Scientist: The target is a response regulator from Bacteroidota: MKNSKKTILVIEDEDFISGLIAKSLREEGYNVIVTSDYKSSIKVIDTAIIDLIVSDVMLPYTGGLDIAEYVKNDARNKDVPVILVTGMDKDVISTTAINVTAILSKPFDMLELVDLVNNSLSRKPAKNEGTGQ

The starting nanobody, numbered sequentially along its chain, is: EVQLVESGGGLVQPGGSLRLSCAASGRTSGVFAYGWFRQAPGQEREFVALIMAKDGSTDYSDSAKGRFTISRDNAKNTVYLQMNSLKPEDTGVYFCAAVDPRSVSEPYWGQGTQVTVSS

Predicted complex (target, then binder):
């Protein structure tokens, strides 16, 4: 029974990557909105109901760290889970991204991303026999 | 270790059609998705279309929607891009890409095929 779908905002400037993420998440039953920059992302966050954010980390100002900080400081959206996907060293990112739900390193495993999204939305995951270790 | 060879480019008039082919070889059984990209001189490579290897579902850039169709022949390990209603803005080198699910941000690339739309 699904009276409404959860909506995921995917923030990724490479259309191929954002398309792959969106297709994979839509196959899981999510609504997906895709944006490619800070400004359009903030507009979506301010004007739509977003249940989770998947964001590429871009340093400096327009990256996913800035998105996570904006969401954390927004009373409406402070509890929205944020998953960062980054080419940066995880140790560096985890020191500065204390309020994000999870961090994935690029190159990333798509099944791992899908599992993180499902778990972050308290959705019961499919059996994870084929992921990771 | 996936190798991609594009073909089917050429010169075509505005409003015309072309079909591009991308022959894939090597370890293709692990490919998660294939894509087509294009690059005009002096510009960055831009996404055109993708097809998921598992279920054949597709996605398109705004500029390609309604005019281009990506498809795949699994038996031949070949991906196609049918391009209809071509415009001068479609001119560029078209590249095929293949993606491993464990490294989706690092595609394998072909060498490209030139498409020129000119009156």
């Amino acid at each position: 029974m699904k009276n409404s779908k959860k909506t995921i905002l995917v923030i990724e400037d490479e259309d191929f990557i954002s398309g792959l993420i969106a297709k994979s998440l839509r196959e899981e039953g999510y609504n997906v909105i895709v944006t490619s920059d800070y400004k359009s992302s903030i507009k979506v966050i301010d004007t739509a109901i977003i249940d989770l954010i998947v964001s590429d980390v871009m340093l400096p100002y327009t990256g996913g760290l800035d998105i996570a900080e904006y969401v954390k400081n927004d009373a409406r959206n402070k509890d929205v889970p944020v998953i960062l996907v980054t080419g940066m060293d995880k140790d560096v990112i985890s020191t500065t991204a204390i309020n994000v739900t999870a961090i994935l390193s690029k190159p990333f495993d798509m099944l791992e991303l899908v599992d993180l999204v499902n778990n972050s939305l308290s959705r019961k995951p499919a059996k994870n026999e084929g992921t990771g270790q | 270790e996936v190798q991609l060879v594009e073909s089917g480019g050429g010169l075509v008039q505005p409003g015309g059609s072309l079909r591009l082919s991308c022959a894939a070889s090597g370890r293709t059984s692990g490919v998660f998705a294939y894509g087509w990209f294009r690059q005009a001189p002096g510009q960055e490579r831009e996404f055109v279309a993708l097809i998921m290897a598992k279920d054949g579902s597709t996605d398109y850039s705004d500029s390609a929607k309604g005019r281009f169709t990506i498809s795949r022949d699994n038996a031949k390990n070949t991906v196609y891009l049918q391009m209809n209603s071509l415009k001068p803005e479609d001119t560029g080198v078209y590249f095929c890409a293949a993606v491993d699910p464990r490294s989706v941000s690092e595609p394998y690339w072909g060498q490209g095929t030139q498409v020129t739309v000119s009156s």

Colleague: All the structures and outcomes here are computed predictions, untested by experiment.

Scientist: Binder P101 shares a backbone hydrogen bond with target M110. How does P101K rate: helpful, harmful or neutral?

Colleague: Neutral, as predicted, so the starting design remains the incumbent, our best so far. Lysine keeps the bond, and binder A33 gains contact with target L20. A backbone bond probably tolerates different side chains.

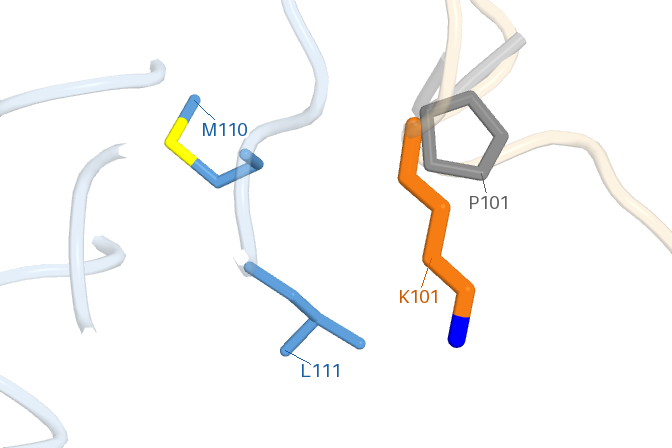
P101K near target M110 and L111, with the old side chain gray, the new one orange and target residues blue. Here and below, any dashes link polar atoms that lie close in one sampled model; the discussion ignores those that don't recur across predictions.

Scientist: Binder S57, in CDR2, hydrogen-bonds to target K23. Would S57Q strengthen the grip?

Colleague: No, predicted binding stays roughly where it is, and serine stays. Glutamine rests against K23 without the hydrogen bond, perhaps an even trade.

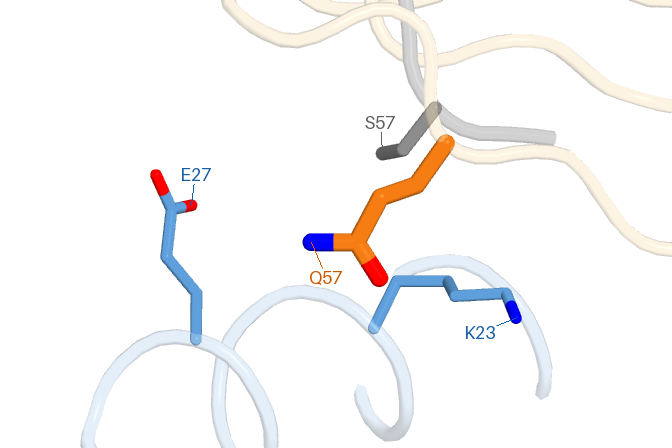
S57Q near target K23 and E27.

Scientist: In CDR3, binder S103 lies against target P107. Is S103R deleterious?

Colleague: No, it is predicted to be advantageous, and this candidate becomes the incumbent. Arginine keeps that contact and adds a backbone hydrogen bond with target F108, so the benefit may come from how the loop sits more than from charge.

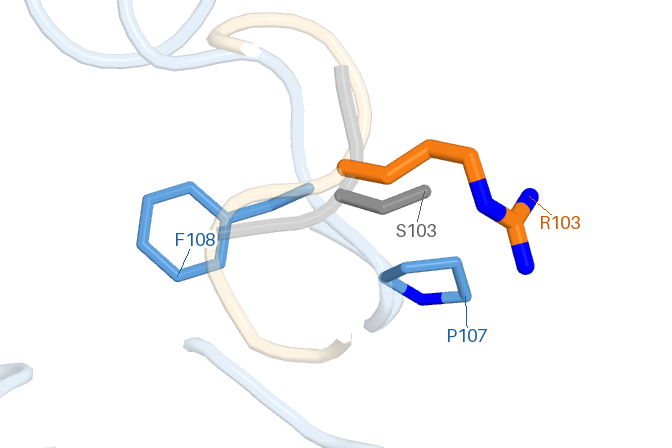
S103R near target P107 and F108.

Scientist: Binder V104 touches target F108 and M110 and now bonds to F108's backbone, while binder S105 touches target K106 and F108. How do V104F and S105Y rate together?

Colleague: Neutral in the prediction, so neither is kept. Both rings reach target I17; phenylalanine also adds target L20 and I21, and tyrosine target V85. But binder positions 103 and 104 lose their backbone bonds to F108, and binder R103 and E106 leave target P107. The extra packing seems to be offset by those losses.

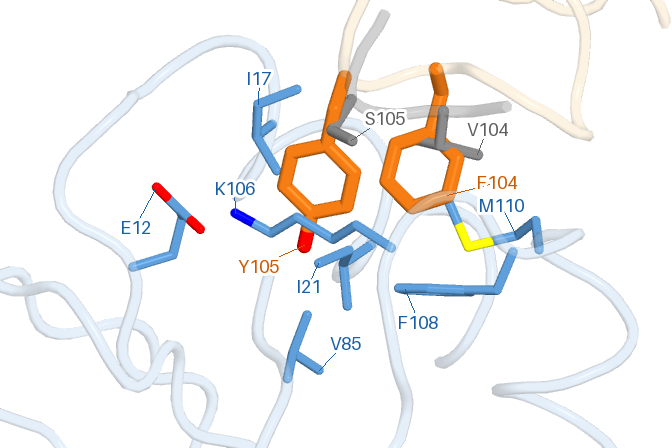
V104F and S105Y among target I17, I21, V85, K106, F108 and M110.

Scientist: The binder's own P107, in CDR3, makes no lasting contact with the target. Would P107Y tighten its hold?

Colleague: Yes, it strengthens predicted binding and is carried forward. Tyrosine settles against target F16 and I17. Covering these hydrophobic residues apparently outweighs losing binder V99's contact with target L20 and binder R103's bond to target F108.

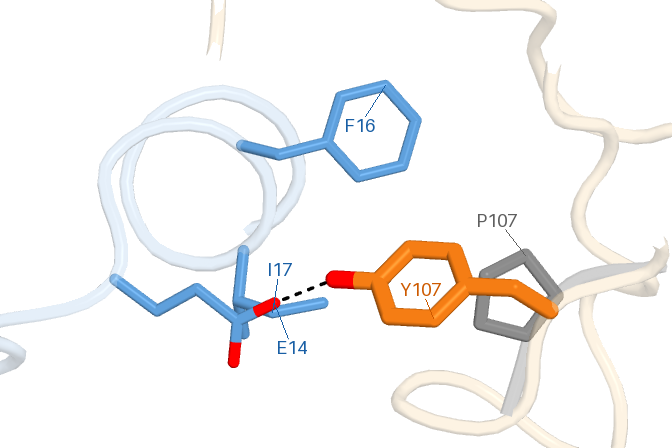
P107Y near target E14, F16 and I17.

Scientist: Binder V104 still has its backbone bond to target F108 and nestles against F108 and M110. Is V104S deleterious?

Colleague: Yes, severely so in the prediction, and valine stays. The candidate cannot be placed reliably on the target, so its contacts are unknown. Since phenylalanine is tolerated here alongside S105Y, the position probably needs nonpolar bulk that serine lacks.

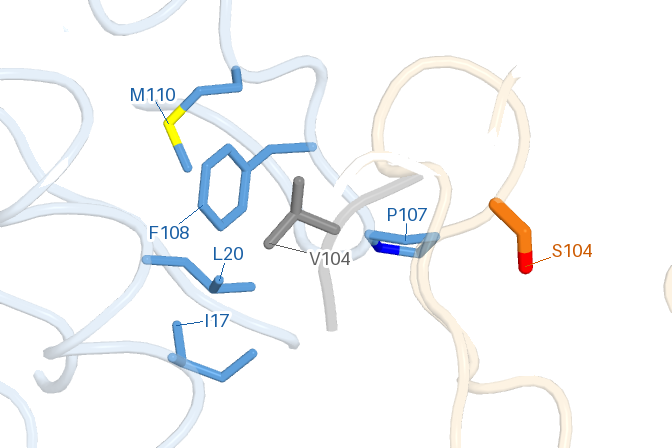
V104S laid onto the earlier design's pose, with target I17, L20, P107, F108 and M110.

Scientist: Binder R102 touches target D109, and binder Y107 covers target F16 and I17. Do R102H and Y107K together help, hurt or make no difference?

Colleague: They make little predicted difference, and the incumbent stands. Histidine stays against D109 and hydrogen-bonds to it. Lysine loses I17 but keeps F16 and forms a salt bridge with target E14. The polar gains may compensate for the missing ring, though the two effects cannot be separated.

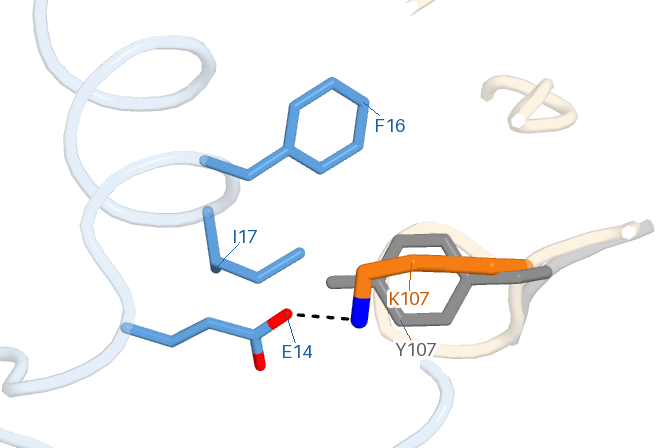
Y107K near target E14, F16 and I17.

Scientist: Binder L50, in CDR2, sits against target F16, G19 and K23. Would L50R strengthen the grip?

Colleague: No, modelled binding is about the same, so leucine remains. Arginine touches target F16, G19 and L20 and hydrogen-bonds to the backbone of D15 and F16. Binder D55 gains a salt bridge with target K23, and binder V99 and V104 reach target L20 and I17 respectively, but binder T58 loses its backbone bond to K23. The cost of partly burying a charge may cancel the gains.

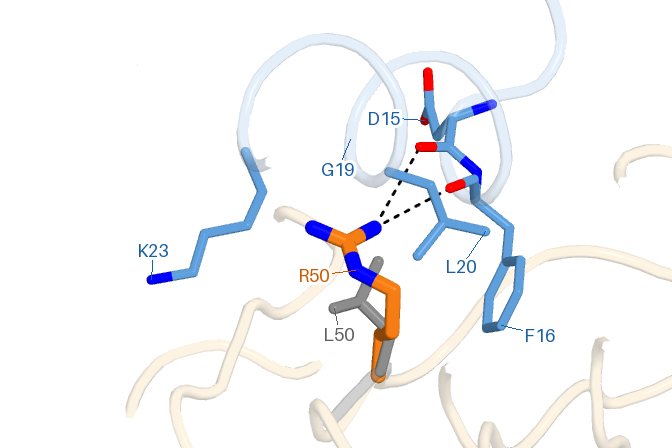
L50R among target D15, F16, G19, L20 and K23.

Scientist: Nearby, binder M52 leans on target L20 and K23. Is M52E deleterious?

Colleague: Yes, predicted binding is far worse, and methionine stays. Glutamate keeps both contacts, and binder A33 and V104 even gain target L20 and I17 respectively. But its negative charge lies close to target E27. Repulsion, plus the cost of shedding water beside a leucine, is the likely cause.

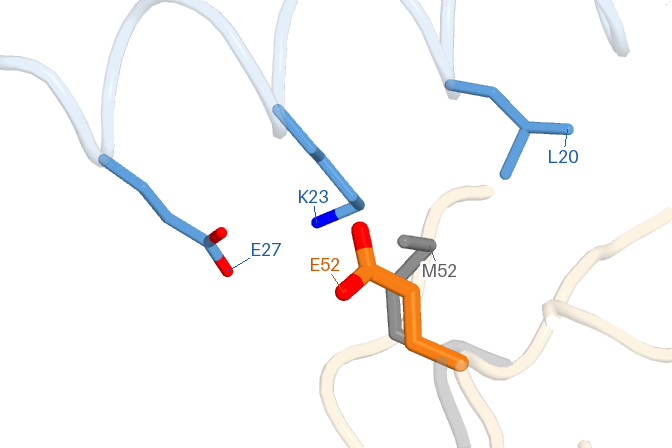
M52E near target L20, K23 and E27.

Scientist: Binder F32, in CDR1, touches target L20 and M110, and binder P101 has its backbone bond to M110. How would you rate F32L with P101V?

Colleague: The pair is predicted to help, and both join the incumbent. Leucine preserves the ring's contacts, while valine keeps the bond and reaches target L111. Binder A33 and V99 also meet target L20, and binder K54 meets target E27. A closer overall fit is plausible, but neither substitution can take the credit alone.

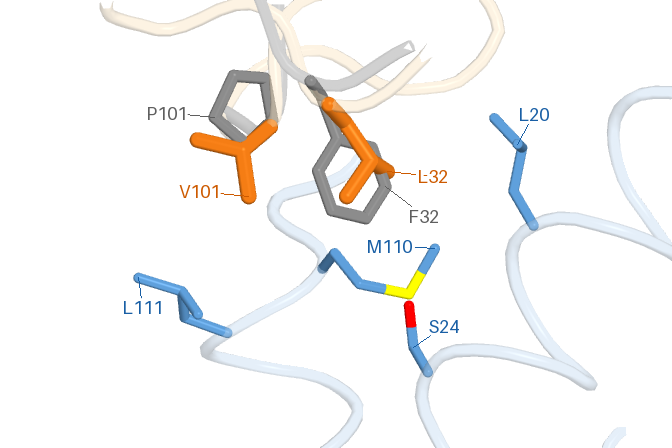
F32L and P101V near target L20, S24, M110 and L111.

Scientist: Binder R102 now forms a salt bridge with target D109 and touches target L111. Would R102M improve the hold?

Colleague: No, expected binding hardly moves, and arginine is retained. Methionine touches D109, without the bridge or the L111 contact, which suggests neither is essential.

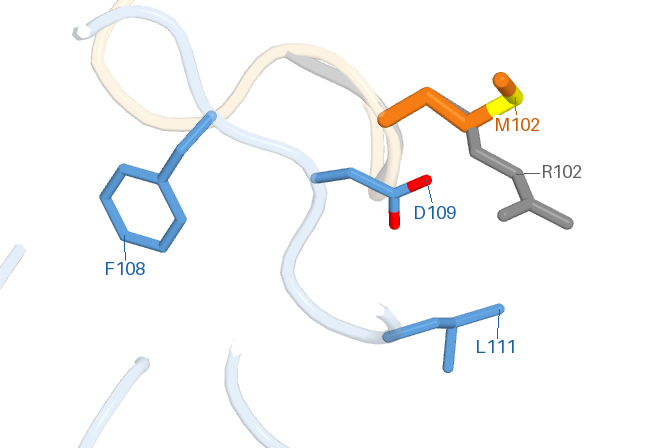
R102M near target F108, D109 and L111.

Scientist: Binder Y107 still covers target F16 and I17. Is Y107D detrimental?

Colleague: Yes, it is predicted to be, so tyrosine stays. Aspartate only grazes F16. Binder A33 and L50 also lose target L20, and binder K54 loses target E27. A short, charged side chain probably cannot cover this hydrophobic patch.

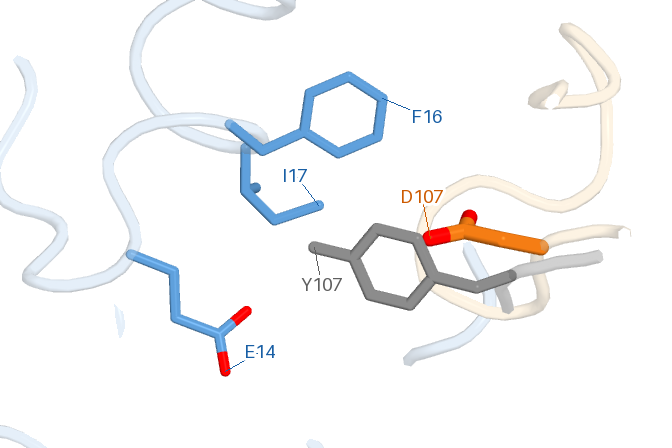
Y107D near target E14, F16 and I17.

Scientist: Binder D59, in CDR2, just brushes target K23, while binder Y107 has those same F16 and I17 contacts. Rate D59Y with Y107N: helpful, harmful or neutral?

Colleague: Harmful to predicted binding, and neither is kept. The new tyrosine reaches target D15 and G19, but asparagine scarcely meets F16. Binder A33, L50 and V104 lose target L20, K23 and I17 respectively. The resemblance to Y107D points to lost coverage of the patch, though D59Y could contribute.

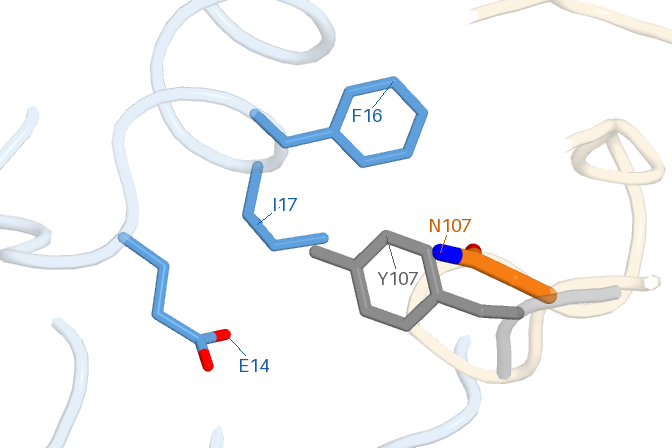
Y107N near target E14, F16 and I17.

Scientist: Binder S57 now only skims target K23. Would S57N strengthen the grip?

Colleague: No, computed binding stays about level, and the incumbent holds. Asparagine and binder D59 both come against K23, but as with glutamine, contact here seems to add little.

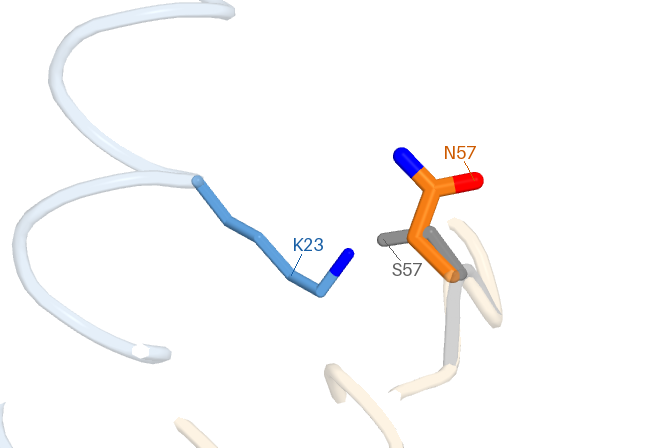
S57N beside target K23.

Scientist: With binder S57 still skimming target K23, and binder R103 resting on target P107, is S57Y plus R103P deleterious?

Colleague: Yes, the predicted loss is large, and both are dropped. No dependable binding arrangement emerges, so contacts cannot explain it. Proline might distort CDR3 by restricting its backbone, or tyrosine might crowd CDR2; neither is tested alone.

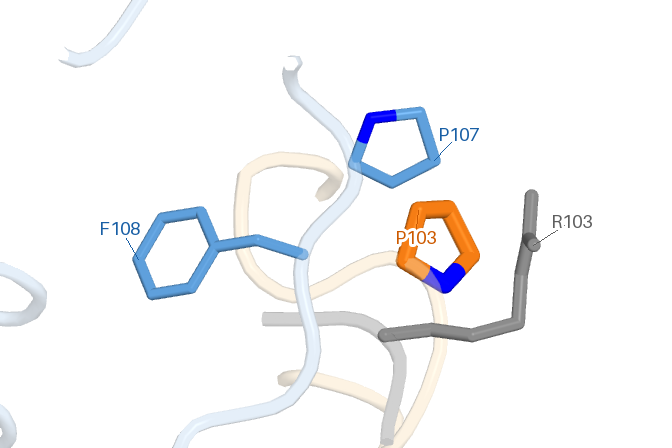
R103P near target P107 and F108.

Scientist: Which design is best overall?

Colleague: The one carrying F32L, P101V, S103R and P107Y. Its predicted binding is far better than the starting design's, and its interface is modelled with confidence: EVQLVESGGGLVQPGGSLRLSCAASGRTSGVLAYGWFRQAPGQEREFVALIMAKDGSTDYSDSAKGRFTISRDNAKNTVYLQMNSLKPEDTGVYFCAAVDVRRVSEYYWGQGTQVTVSS

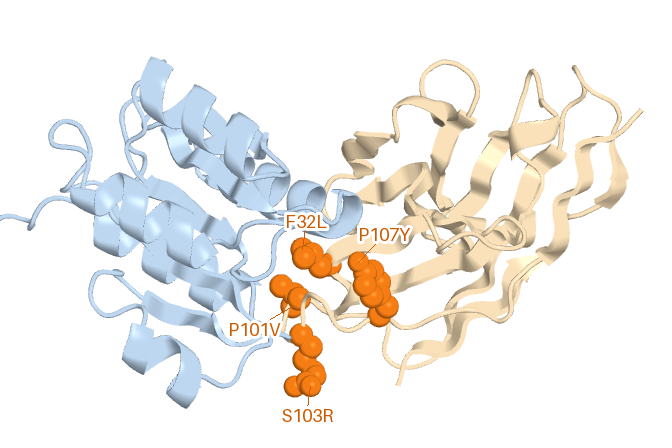
The final complex, with the target pale blue, the binder pale orange and side chains that differ from the start as orange spheres.

Scientist: What does this target want from a binder?

Colleague: The predictions favor hydrophobic coverage of the target helix bearing F16, I17 and L20. Binder framework residues F37 and F47 meet F16, binder L50 and V99 span F16 and L20, and binder L32, A33 and M52 adjoin L20. At binder 107, tyrosine covers F16 and I17, though a long lysine is tolerated alongside R102H.

They also favor CDR3 lying along target K106 to L111, with binder V101 and V104 supplying nonpolar packing and backbone bonds to target M110 and F108 respectively. Binder K54 and R102 form salt bridges with target E27 and D109, though the latter appears dispensable, and binder 57 accepts serine, asparagine or glutamine.

On the binder, the predictions argue against a small polar residue at 104, short polar or acidic residues at 107, a negative charge at 52, and S57Y combined with R103P. Extra contacts alone are no assurance of better predicted binding, especially when they displace backbone bonds.